The starting design is a 78-residue minibinder with a helix and several strands, and it finds no reliable placement on its target, a translation elongation factor EFTu/EF1A C-terminal domain-containing protein from Gammaproteobacteria.

Starting design: GVDVDAIIRVKGNRFIADIKIEKDGKVSKKTEVFEIPPLPEEKFFEMALKIAFKIKEDLEKELGVDDIDFLATFKNEN

Target: MKVSAKVTFLYIERPPHGFRYTGSVWPRIHYLGNVDTSCRLIFEDGVEAFDGDTVELAMGFLDDTIHEARIYNGMPFELFVMDIKIAEGQILNIEK

Backbone model:
Amino acid sequence: MKVSAKVTFLYIERPPHGFRYTGSVWPRIHYLGNVDTSCRLIFEDGVEAFDGDTVELAMGFLDDTIHEARIYNGMPFELFVMDIKIAEGQILNIEK
Amino acid sequence: GVDVDAIIRVKGNRFIADIKIEKDGKVSKKTEVFEIPPLPEEKFFEMALKIAFKIKEDLEKELGVDDIDFLATFKNEN
């Protein structure tokens, strides 16, 4: 399953706390009120994001079968690390 | 204020923080190694963020300040 999404990284806590997102990172995705699993965000070479940025990213999952019957184009989702919400997003495209 | 740039990188089973501290126009650098039990790749980013929070908190305490401008970057070098 190939998934792309538009992801907006949030300002987490007040400055001076910030994070540079690049390469491949693994937040947890939360959607439909009760789904909460590991999610891989894949940045193309040379692409990076900071708090406040919106980027289009490829997404991956450890187990596609959990998600393939639930996600859909336009679906909103949230991204967390620990108990901190770091981003909001929307599914752009799903290819099976 | 105080500006801190931390690059937290994982290589093999070690997390290594390369820390650059700028205060009053002077730059200091240090490297810290964190012994972490082996983790699957999907847990690396969470661990890096925990390490970043620890570094920030430790520096604020050591320097007696609460206004550190802190930027963290995670790199998987495996």

Every structure here is computed, and every verdict on binding comes from a prediction about the interface rather than a measurement. All changes are in the binder. Each mutant is made from and compared with the current lead, which at first is the starting design.

## Mutant 1

How does F45→I + D66→Q fare, with a smaller hydrophobic side chain in the helix and a neutral amide replacing an acid in a loop?

Prediction: It ranks worse and is set aside. Neither it nor the lead has a trustworthy position on the target, so contacts cannot say whether the lost ring or the lost charge matters.

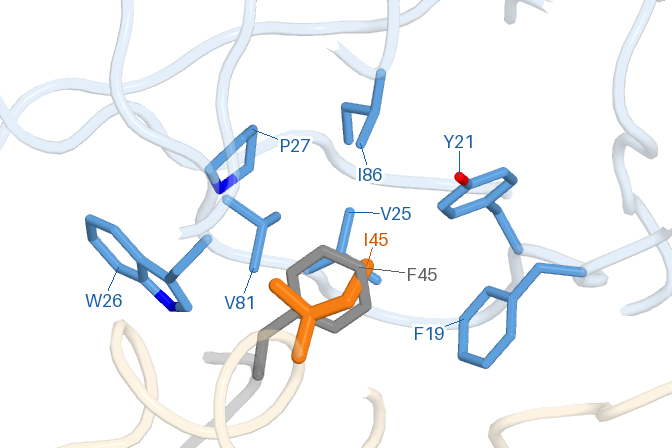
F45→I is shown with the old side chain in gray, the new one in orange, and target F19, Y21, V25, W26, P27, V81 and I86 in blue. Only one of the repeated predictions is pictured each time, with dashes for its possible hydrogen bonds; the text follows the consensus of the predictions, so the two can differ.

## Mutant 2

What happens when L71→E puts a negative charge on the fourth strand?

Prediction: The design ranks worse. This single change shows that leucine is preferred to glutamate here, perhaps for its nonpolar surface, though the placement is uncertain both before and after.

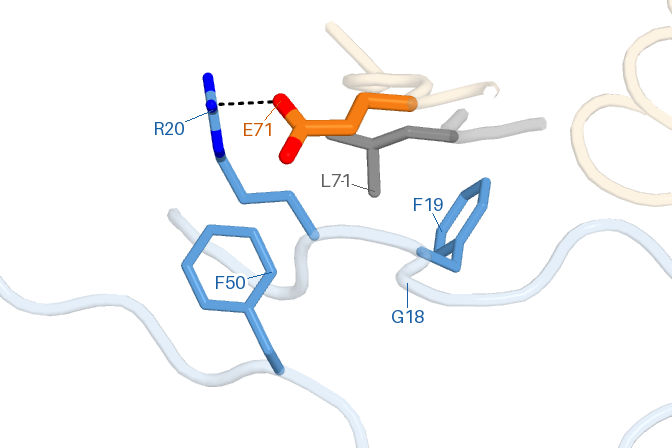
L71→E is shown with target G18, F19, R20 and F50.

## Mutant 3

Where does D5→T + E41→D + F70→L rank, altering the first strand, the helix and the fourth strand, respectively?

Prediction: It ranks worse than the lead. The binder loses a charge, shortens an acidic side chain and gives up an aromatic ring, and no dependable contacts separate these effects.

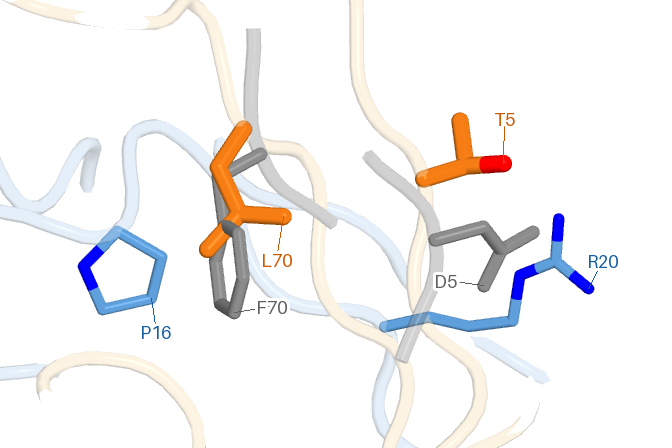
F70→L and D5→T appear with target P16 and R20.

## Mutant 4

Does D69→N, in the fourth strand, move the ranking?

Prediction: The ranking stays about the same, and the lead is kept. Asparagine preserves the shape of aspartate while dropping its charge, which seems to matter little in a binder that still has no settled position.

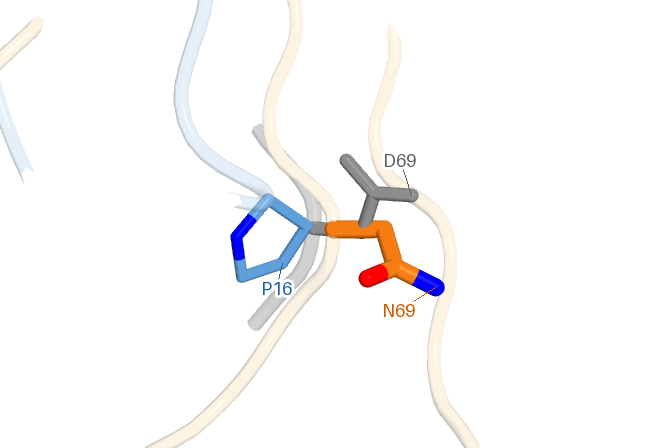
D69→N is drawn with target P16.

## Mutant 5

What comes of L71→I + A72→Y + T73→Q, which rewrites three consecutive residues of the fourth strand?

Prediction: This mutant ranks worse. Replacing alanine with tyrosine adds the most bulk, but without a credible model of the complex, none of the three changes can be singled out.

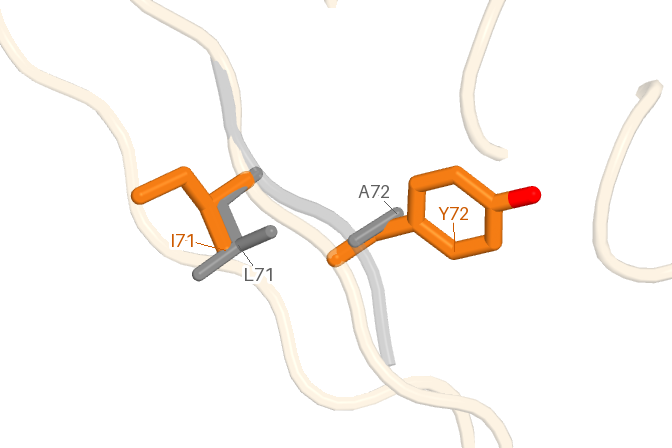
A72→Y and L71→I are shown with the old binder laid onto the new pose and no target residue within drawing range.

## Mutant 6

How does the design respond to F45→E, an acid in place of an aromatic ring in the helix?

Prediction: It ranks worse. Phenylalanine may offer a nonpolar surface that glutamate cannot, although that is an inference from chemistry, since neither version docks convincingly.

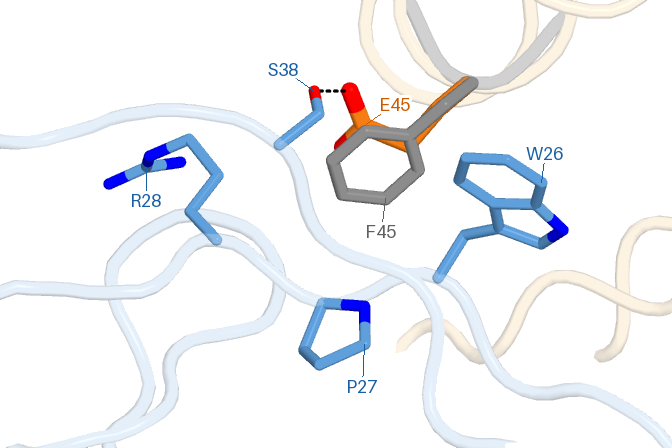
F45→E appears with target W26, P27, R28 and S38, the old binder overlaid on the new pose.

## Mutant 7

What does F53→L do, keeping this helix position hydrophobic but making it smaller?

Prediction: Leucine ranks worse than phenylalanine. Hydrophobic character alone does not seem to make the two interchangeable, and the placement is too uncertain to show why.

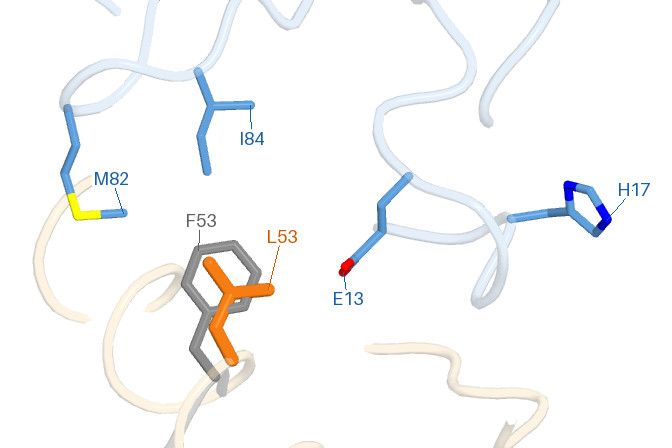
F53→L is shown with target E13, H17, M82 and I84.

## Mutant 8

How does K29→E + F45→L + L71→K compare, reversing a charge in the third strand, removing a ring from the helix and adding a charge to the fourth strand?

Prediction: The combination ranks worse. No reliable interface emerges. The result fits the earlier single changes at binder F45 and L71, but does not reveal what each change contributes here.

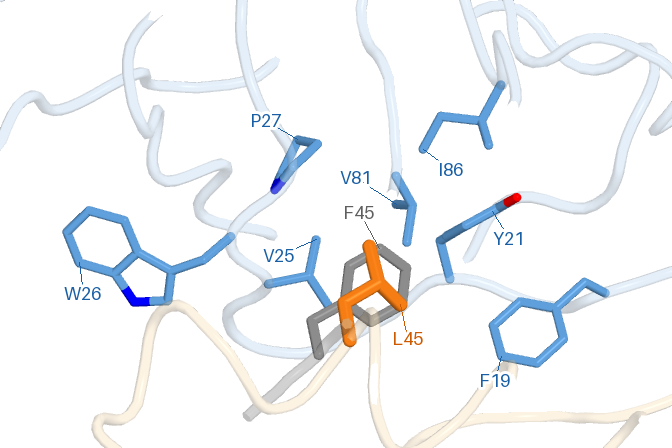
F45→L is drawn with target F19, Y21, V25, W26, P27, V81 and I86.

## Mutant 9

What follows from F44→R + F53→M, which trades two helix phenylalanines for arginine and methionine?

Prediction: The mutant ranks about level with the lead and is not adopted. Its position remains unresolved. Both changes may be tolerated, or their effects may cancel.

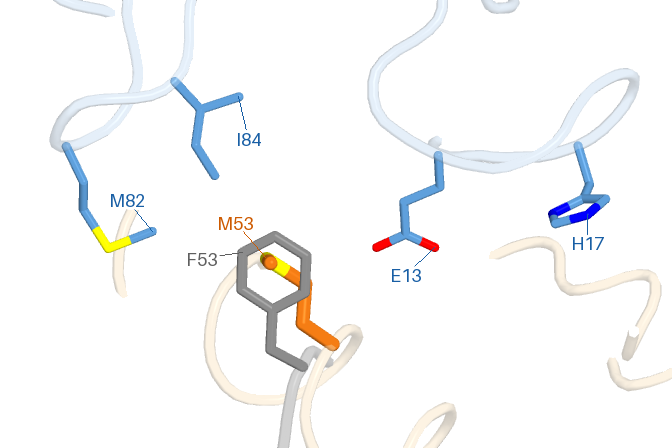
F53→M appears with target E13, H17, M82 and I84.

## Mutant 10

Where does E42→I + D69→N + L71→K land, with one change in the helix and two in the fourth strand?

Prediction: It ranks worse, with no trustworthy contacts to explain it. Since D69→N alone makes little difference, suspicion falls on the loss of the acid at 42, the lysine at 71, or both.

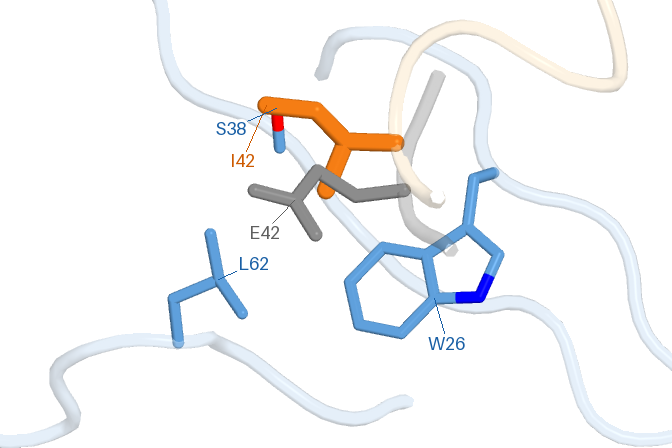
E42→I is shown with target W26, S38 and L62.

## Mutant 11

What is the effect of F45→K + E46→L + A72→Y, which swaps the nonpolar and charged character of two helix neighbors and enlarges a fourth-strand residue?

Prediction: The design ranks worse. It again gives up binder F45 and introduces Y72, as other poorly ranked mutants do, but its uncertain docking leaves the cause open.

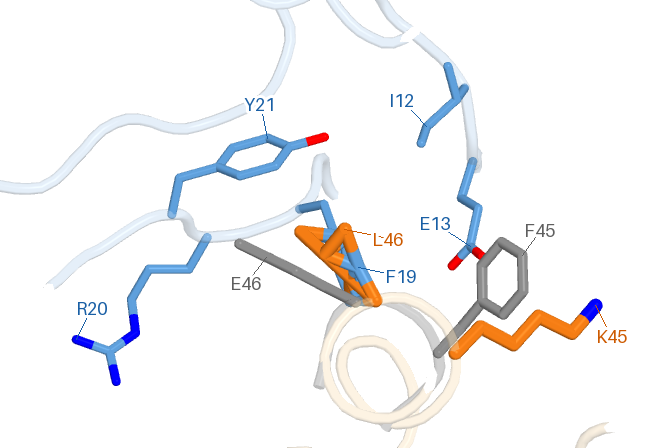
F45→K and E46→L appear with target I12, E13, F19, R20 and Y21, the old binder superimposed on the new pose.

## Mutant 12

How does F53→M + D69→N + A72→P fare, combining a methionine in the helix with an amide and a proline in the fourth strand?

Prediction: It ranks better and becomes the current lead, carrying all three changes forward. The binder now has a defined position. Its P72 rests against target P16 and F19 and forms a backbone-to-backbone hydrogen bond with target R20. Binder M53 only grazes target P15, P16 and M82, and N69 makes no consistent contact.

Proline offers a compact nonpolar ring and restricts the backbone, while its carbonyl can still accept a hydrogen bond. It may therefore hold the strand in a shape that suits this target loop. The other two changes appear in earlier mutants that leave the ranking level, which also points toward proline, but no mutant tests A72→P alone.

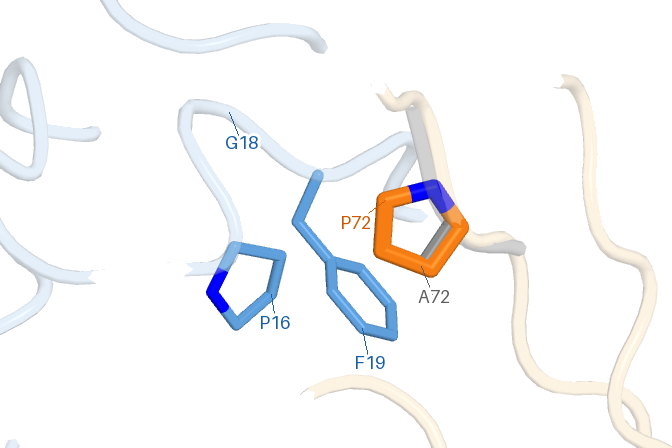
A72→P is drawn with target P16, G18 and F19.

## Mutant 13

What happens with K29→E + E42→F + F44→R, a charge reversal in the third strand plus two helix changes?

Prediction: This ranks worse than the current lead. Binder F42 lies against target W26, S38 and L62, just as E42 does, while positions 29 and 44 have no lasting contact before or after. Elsewhere, binder E41 gains a salt bridge with target R40, and binder F45 gains contact with target P27. These gains do not explain the decline, and they show that added contacts need not improve predicted binding.

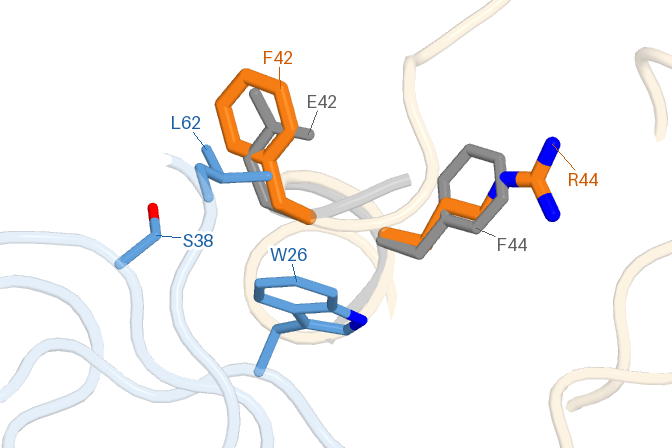
E42→F and F44→R are shown with target W26, S38 and L62.

## Mutant 14

How does E42→R + K56→R + T73→S rank, placing two arginines in the helix and trimming a methyl group from the fourth strand?

Prediction: It ranks far worse, and the binder loses its defined position. In the lead, E42 meets target W26, S38 and L62, K56 lies along target P15 and P16, and T73 touches target R20. All three changes thus alter interface residues. The charge reversal at 42 is the most drastic and could be unfavorable on a target surface bearing R28 and R40, but its share is not isolated.

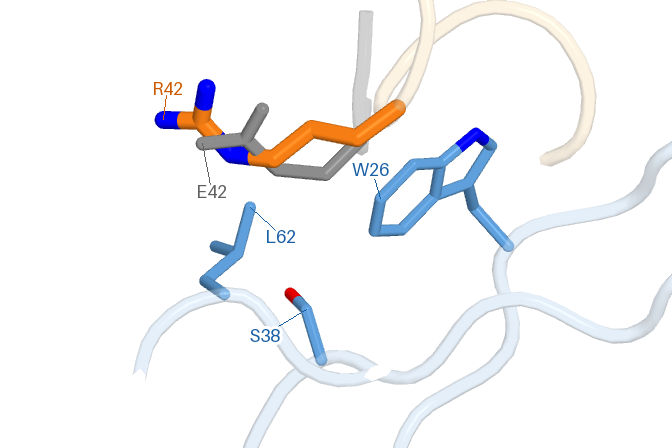
E42→R appears with target W26, S38 and L62.

## Mutant 15

What comes of L49→I + F74→H, which moves a side-chain branch in the helix and puts a smaller, more polar ring on the fourth strand?

Prediction: The pair ranks far better, and both changes pass into the current lead. Binder I49 keeps leucine's contacts with target F19, V81 and M82 but no longer reaches P16. Binder H74 sits against target F19, as phenylalanine does.

Elsewhere, binder F45 gains packing against target P27 and I86, while binder K43 comes near target R28, a potentially repulsive pairing of positive charges. The helix may be settling more snugly onto the nonpolar surface, but the contacts do not fully account for so large a gain, and neither change can take the credit alone.

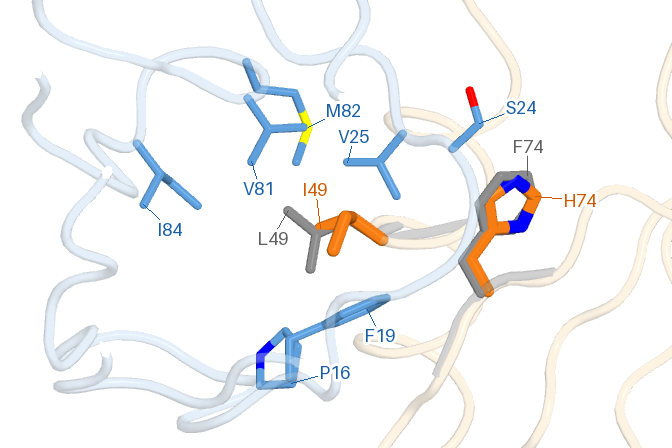
L49→I and F74→H are drawn with target P16, F19, S24, V25, V81, M82 and I84.

## Mutant 16

Where does E42→A + P72→F + H74→Y stand, shortening a helix side chain and enlarging two rings on the fourth strand?

Prediction: It ranks far worse and can no longer be placed reliably. The lead uses E42 against target W26, S38 and L62, P72 against target P16 and F19, and H74 against target F19. Alanine offers less surface, and the larger rings may crowd the target loop or disturb the backbone hydrogen bond to target R20. Any of these could contribute.

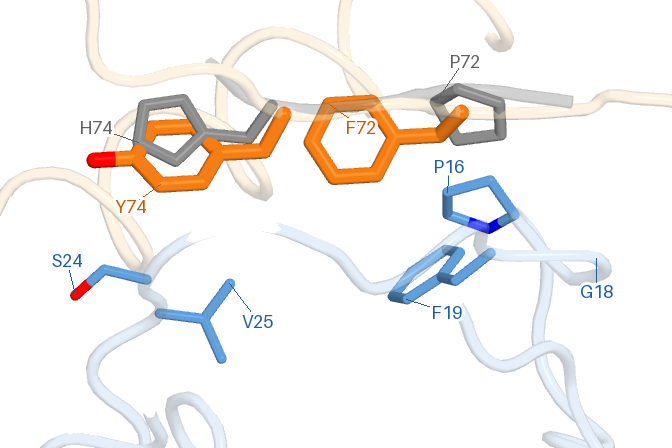
P72→F and H74→Y appear with target P16, G18, F19, S24 and V25.

## Mutant 17

What does I49→Y do, replacing a branched side chain in the helix with an aromatic one?

Prediction: Tyrosine ranks better and is kept. Binder Y49 retains the contacts with target F19, V81 and M82 and adds P16 and I84. Binder K56 also gains contact with target H17, while binder M53 loses its contact with target P16. Leucine at 49 reaches target P16 but not I84, and isoleucine reaches neither, so the longer, flatter tyrosine plausibly covers this nonpolar patch more completely.

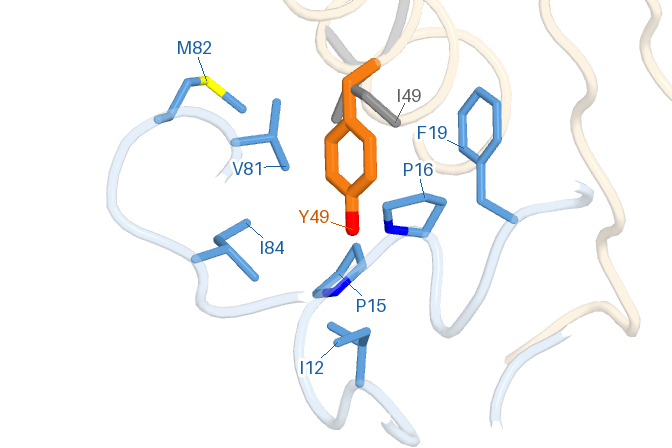
I49→Y is shown with target I12, P15, P16, F19, V81, M82 and I84.

## The resulting design

Mutant 17 is the best design overall. It carries L49→Y + F53→M + D69→N + A72→P + F74→H, ranks far better than the start and has a confidently predicted interface.

Final design: GVDVDAIIRVKGNRFIADIKIEKDGKVSKKTEVFEIPPLPEEKFFEMAYKIAMKIKEDLEKELGVDDINFLPTHKNEN

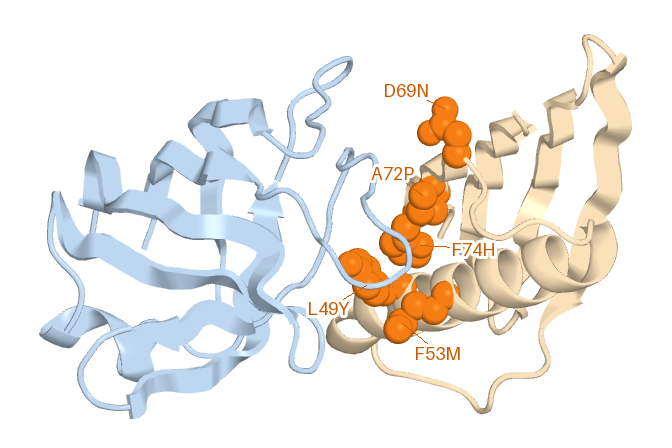
The whole final complex shows the target in pale blue and the binder in pale orange, with side chains that differ from the start as orange spheres.

## What this target wants from a binder

The predictions favor a helix that lays aromatic side chains across the target's nonpolar surface. Binder F45 covers target F19, Y21, V25, W26, V81 and I86, while binder Y49 spans target P16, F19, V81, M82 and I84. Single changes support both choices: phenylalanine over glutamate at 45, and tyrosine over isoleucine at 49.

Around this core, charged binder residues contribute packing, probably through their nonpolar stems. Binder E41 and E42 meet target W26, binder E46 and K50 meet target M82, and binder K56 meets target P16 and H17.

On the fourth strand, the predictions favor a close fit to the target loop from P16 to R20. Binder P72 supplies a compact ring and a backbone hydrogen bond, flanked by nonpolar L71 against target R20 and F50 and by T73, which hydrogen bonds to target R20. Binder F70 and H74 add rings against target P16 and F19, respectively. The evidence for P72 and H74 comes only from combined changes.

The predictions disfavor glutamate at binder positions 45 and 71. Combined changes also warn, less specifically, against lysine at those positions, bulky aromatics at 72 and replacing E42. A binder is expected to do best by keeping the strand's fit to the loop intact while covering the neighboring nonpolar patch with the helix.